# Reading the interface of a minibinder for an OsmC family protein

Our starting design was a 92-residue minibinder that laid a β-sheet and its neighbouring loops across helices of its target, an OsmC family protein.

Starting binder: GKDYDFEVDLEGLDEDEEGVELEAEVFALNLNDEDPGKLNLFVFLTVNGKSYDSVGEVDADEEKVKKAAEEALKELVKEAGLTKTMKLEKVN

Target: MIKIELERVDGDYGFEAKDANGHTVRLDTSVEGGGTNFGVRPMQMLLMGLGGCSGIDIVSILKKQRQTIEGFSMKIEGEREAGKEPSIWKNVTIVFELTGNIDPDKAKRACELSMDKYCSVAETLRRAGGELKWEVRVNQLTIDNKQ

At the centre, binder F27, F42 and F44 covered a patch formed by target I61, K64, Q65, L113 and Y118. Around them, acidic binder residues paired with target K64, K106 and R109. All structures here were predicted, and each change in binding reflects a model's assessment of the interface rather than a measurement.

## F27→R, L31→F, E34→Y and V55→I

Binder F27 lay against target I61, K64 and Q65, L31 against D57 and Y118, and V55 against L113 and K117, while E34 hydrogen-bonded to S120. With all four mutated, computed binding went down sharply.

The binder shifted, losing the S120 bond and bringing its F31 onto target I61, K64 and Y118. Its R27 bonded to the backbone of target K64 but sat near the positive R66. Repulsion may have contributed, though the mutations cannot be separated.

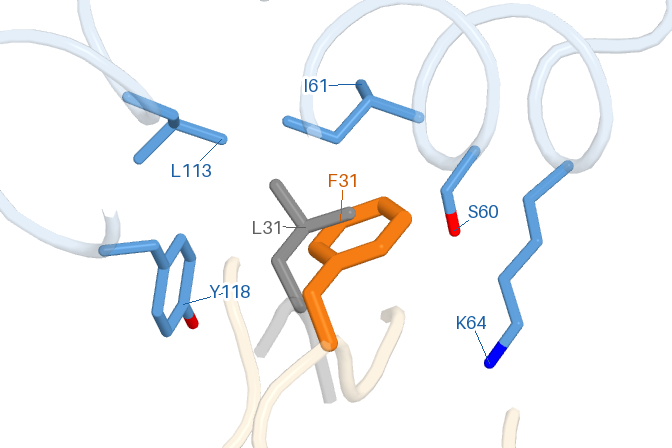
L31→F near target I61, K64 and Y118, with the old binder laid onto the new pose, the old side chain gray, the new orange and target residues blue. The close-ups each come from a single predicted structure, whose polar contacts are dashed; the description keeps to bonds found in a majority of the models.

## L31→I

In the starting design, binder L31 rested on target D57 and Y118. Isoleucine left computed binding about the same and was not kept. It held both contacts and added target I61, suggesting that a similarly sized hydrocarbon served equally well.

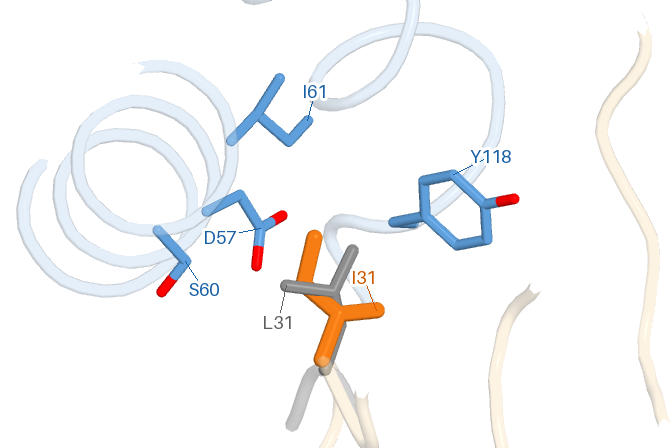
L31→I beside target D57, S60, I61 and Y118.

## F42→H

Binder F42 nestled among target I61, L113 and Y118. Histidine here was predicted to weaken binding greatly. It retained only Y118, and binder F44 also lost target L113. The smaller, more polar ring probably covered this hydrophobic patch poorly.

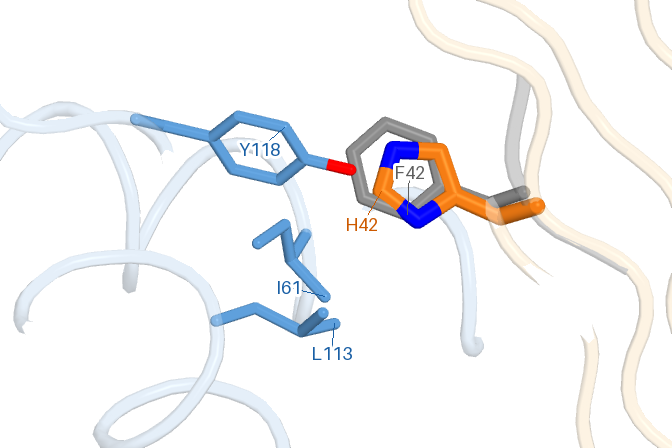
F42→H among target I61, L113 and Y118.

## E25→D, F27→N, L29→M and F44→Y

Binder E25, F27 and F44 all met target Q65, among other neighbours, while L29 grazed target S60. Computed binding fell steeply for this variant. The binder could not be placed reliably, so there were no new contacts to interpret, but losing the F27 ring was a plausible cause.

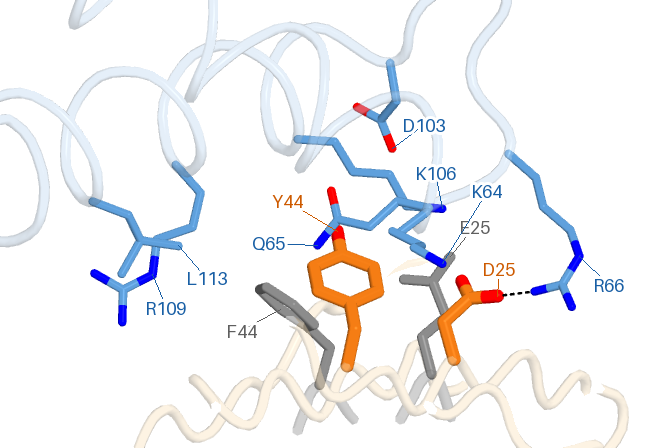
F44→Y and E25→D near target Q65, K106, R109 and L113.

## E25→I

Binder E25 hydrogen-bonded to target Q65 and formed a salt bridge with K106. Changing it to isoleucine sent computed binding far down. The docking became uncertain, perhaps because a hydrocarbon side chain could supply neither polar interaction.

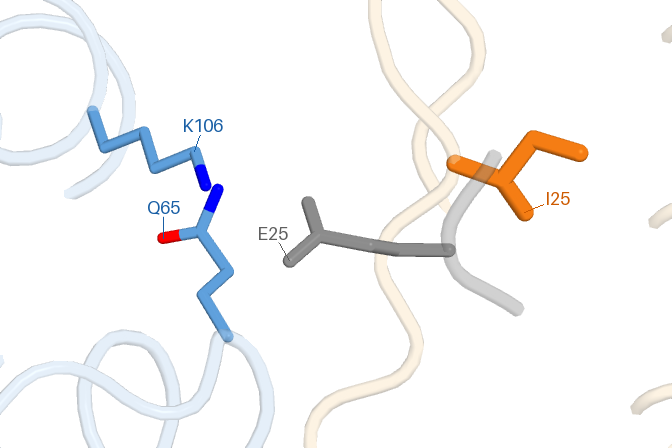
E25→I with target Q65 and K106.

## F27→D

This variant put aspartate in place of the binder ring that covered target I61, K64 and Q65. It was predicted to weaken binding severely, and no dependable arrangement emerged. Even beside a lysine, a negative charge apparently could not replace a broad nonpolar surface.

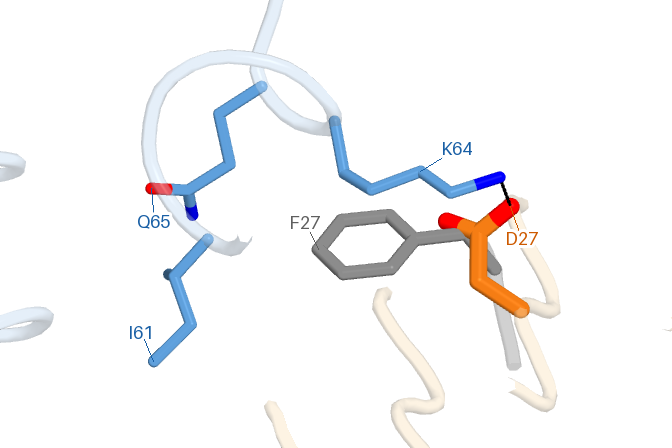
F27→D with target I61, K64 and Q65.

## E17→D, E34→Y, N40→H and V55→Y

Binder E17 had no lasting partner, E34 bonded to target S120, N40 touched Y118, and V55 touched L113 and K117. Together, these mutations lowered computed binding.

Binder D17 remained free and H40 kept target Y118, but Y34 lost S120. Binder Y55 traded target K117 for packing and a hydrogen bond with R109. The new bond may not have repaid those losses.

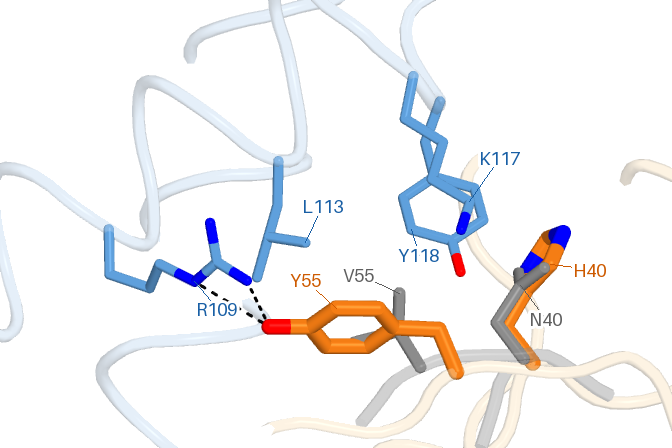
V55→Y and N40→H against target R109, L113, K117 and Y118.

## L29→M, N40→H, F42→V and D53→L

Binder L29 skimmed target S60, N40 leaned on Y118, F42 filled the hydrophobic centre, and D53 paired with R109. The combination produced a large drop in computed binding and left the binder's position unresolved. Shrinking the central side chain and removing an acid were both reasonable suspects.

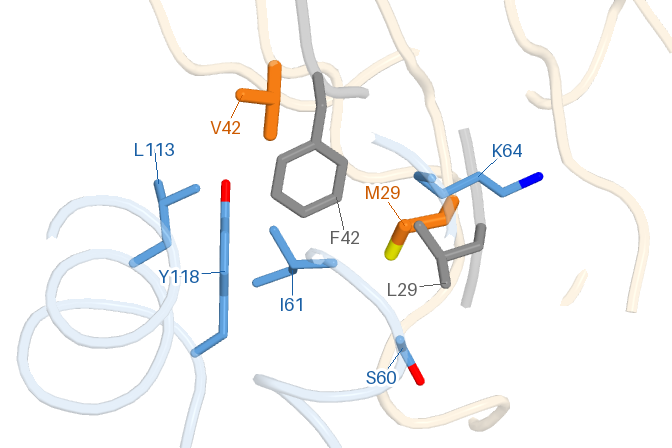
F42→V and L29→M near target S60, I61, L113 and Y118.

## N32→H

From a binder loop, N32 only brushed target C53, D57 and Y118. Computed binding was essentially unchanged with histidine, so the starting design remained the running best. H32 hydrogen-bonded to target D57 and pressed against D57 and Y118, which shows that closer contact need not improve a prediction.

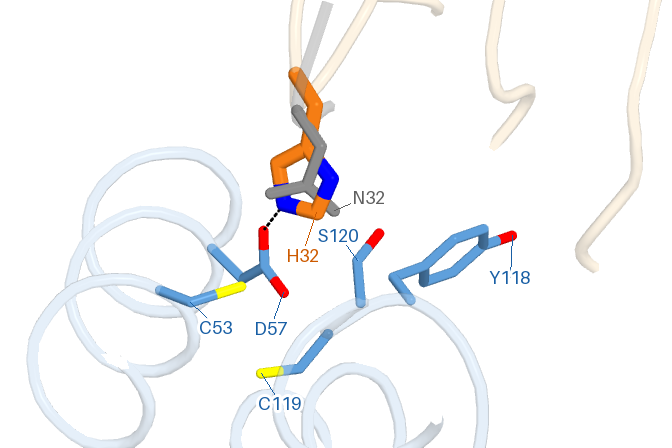
N32→H beside target C53, D57 and Y118.

## E25→D

Here the binder acid that engaged target Q65 and K106 was shortened by one carbon. Computed binding went up, and this variant became the running best.

D25 preserved those interactions and added a salt bridge to target R66. The shorter side chain may have placed its charge better between the basic residues. Notice that this mutation had also appeared in a group that fared badly, where its companions evidently masked any benefit.

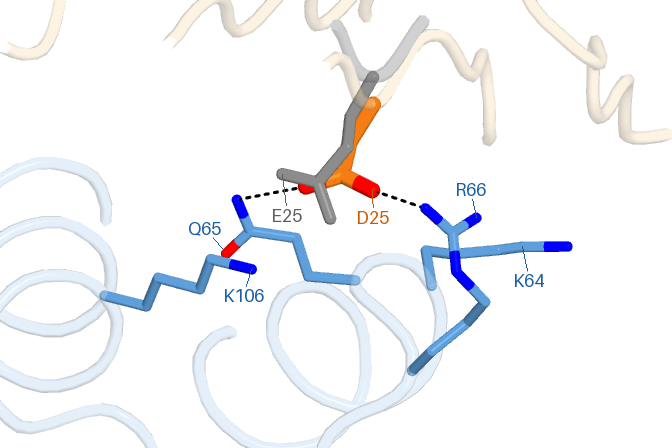
E25→D among target K64, Q65, R66 and K106.

## D5→W, E23→A, D25→G and L41→V

In the new running best, binder D5 paired with target K64, E23 with K106, and D25 with R66 and K106, while L41 had no regular partner. This variant was predicted to weaken binding drastically. Its placement was too uncertain to read, but stripping acids from opposite a basic surface was a likely cause.

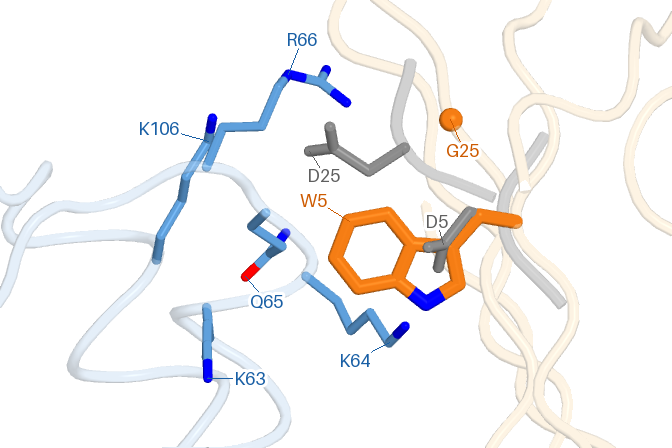
D5→W and D25→G near target K64, Q65, R66 and K106, with the variant laid onto the earlier design's pose.

## F6→Y, L29→M, N32→Q and K84→R

Binder F6 and K84 made no persistent target contact, while L29 lightly touched target S60 and N32 grazed C53, D57 and Y118. The set was predicted to strengthen binding, and all four joined D25 in the running best.

Binder M29 now lay along target S60, I61 and K64, and Q32 hydrogen-bonded to D57, while Y6 and R84 stayed unengaged. Meanwhile, binder D25 lost target R66 and F27 lost I61. The longer reach of M29 and Q32 may have helped, but neither was tested alone.

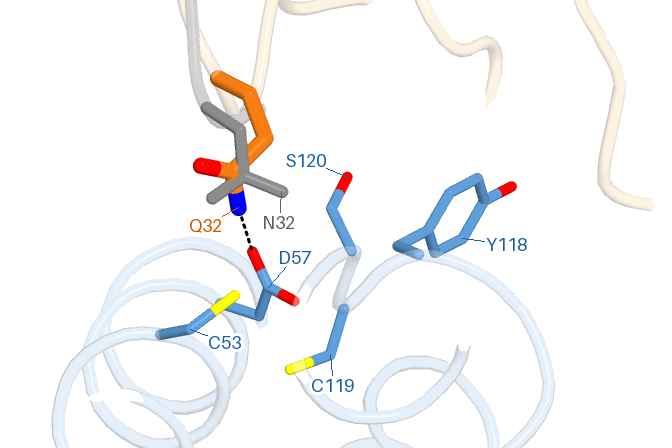
N32→Q beside target C53, D57 and Y118.

## E11→Y, F42→I, E79→K and R84→F

Of these binder residues, only F42 consistently met the target, at I61, L113 and Y118. Computed binding went down a long way. Binder I42 no longer reached target L113, F44 picked up I61 and R109, and D25 lost K106. That fitted a need for phenylalanine at position 42, although the other mutations may have mattered.

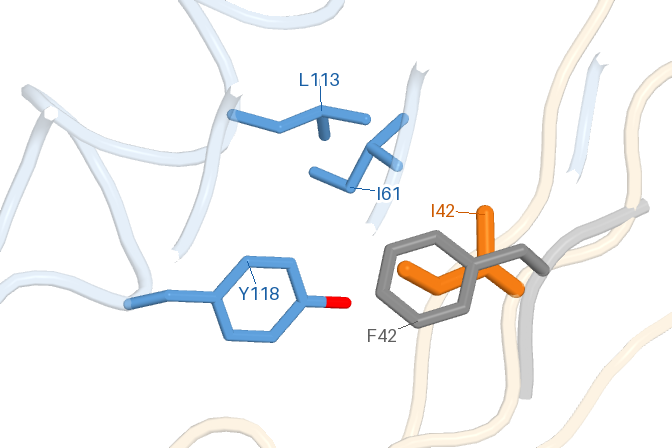
F42→I among target I61, L113 and Y118.

## F27→Y

In the running best, binder F27 rested on target K64 and Q65. Adding a hydroxyl was predicted to weaken binding markedly. Y27 bonded to the backbone of target I61 and kept K64 but left Q65, while binder D25 switched from target K106 to R66. Accommodating the hydroxyl may have pulled the ring out of position.

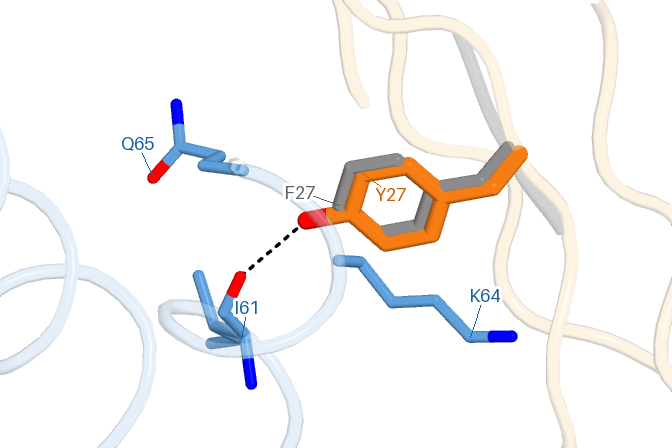
F27→Y with target I61, K64 and Q65.

## D25→T, Q32→M, E34→K and D53→E

Binder D25 and D53 formed salt bridges with target K106 and R109, while Q32 and E34 hydrogen-bonded to target D57 and S120. Computed binding dropped heavily.

Binder E53 kept its bridge, and K34 bonded to target S120 and the Y118 backbone. However, binder T25 lost target K106, and M32 gave up D57 to touch I56. Those missing polar interactions could account for the decline.

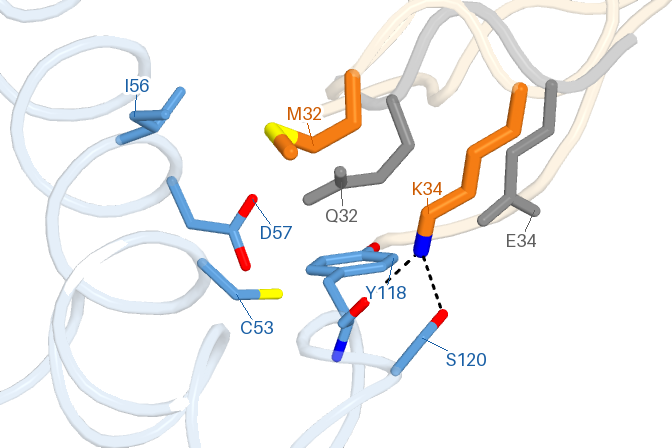
Q32→M and E34→K near target I56, D57, Y118 and S120.

## G37→N

Binder G37 sat in a loop without a stable target contact. With asparagine, computed binding held roughly level, and the running best kept glycine. N37 found no partner either, and binder D25 regained target R66 without evident benefit.

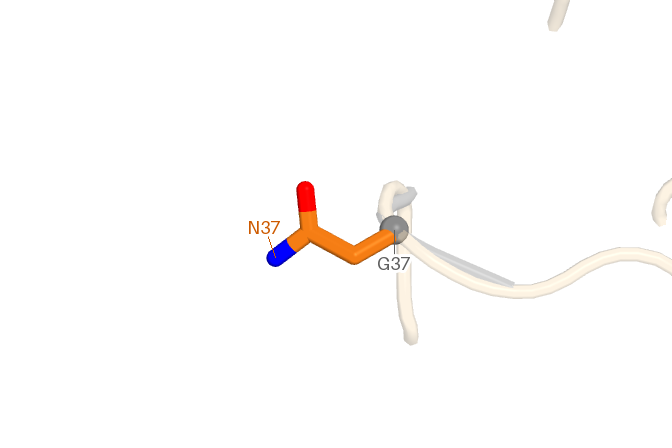
G37→N, with no target residue close enough to draw.

## F27→V

This mutation put a small, branched side chain where binder F27 met target K64 and Q65. A steep fall in computed binding followed. V27 touched only K64, and binder F42 lost target I61, although D25 regained R66. Hydrophobicity alone seemed insufficient without the ring's size and shape.

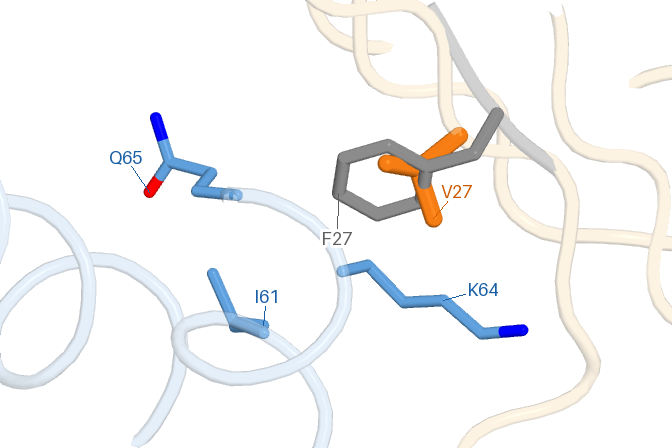
F27→V with target I61, K64 and Q65.

## The design with F6→Y, E25→D, L29→M, N32→Q and K84→R

The best design overall carried these five mutations. Its interface was modelled with confidence, and it was predicted to bind more strongly than the start.

Final binder: GKDYDYEVDLEGLDEDEEGVELEADVFAMNLQDEDPGKLNLFVFLTVNGKSYDSVGEVDADEEKVKKAAEEALKELVKEAGLTRTMKLEKVN

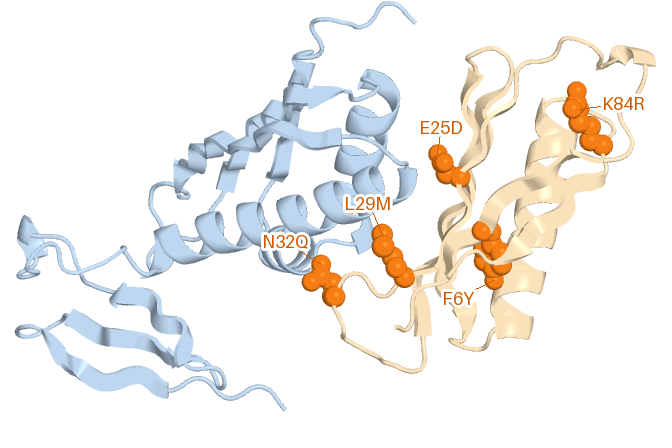
The whole final complex, with the target pale blue, the binder pale orange and side chains that differ from the start as orange spheres.

So what did this target want? The predictions favoured phenylalanine at binder position 42, against target I61, L113 and Y118, and at position 27, against K64 and Q65. Every variant that replaced either fared much worse, even with a change as small as F27→Y.

Around that centre, they favoured acids facing the target's basic residues, most clearly aspartate at binder position 25 near target K106. Binder D3, D5, E23 and D53 fitted the same pattern, though none was tested alone. Methionine at binder position 29 and glutamine at 32 were favoured as part of a group, offering flexible packing along target S60, I61 and K64 and a hydrogen bond to D57.

The predictions argued against making the central rings smaller, more polar or charged, against removing the acid at position 25, and against assuming that a new hydrogen bond would make up for lost packing.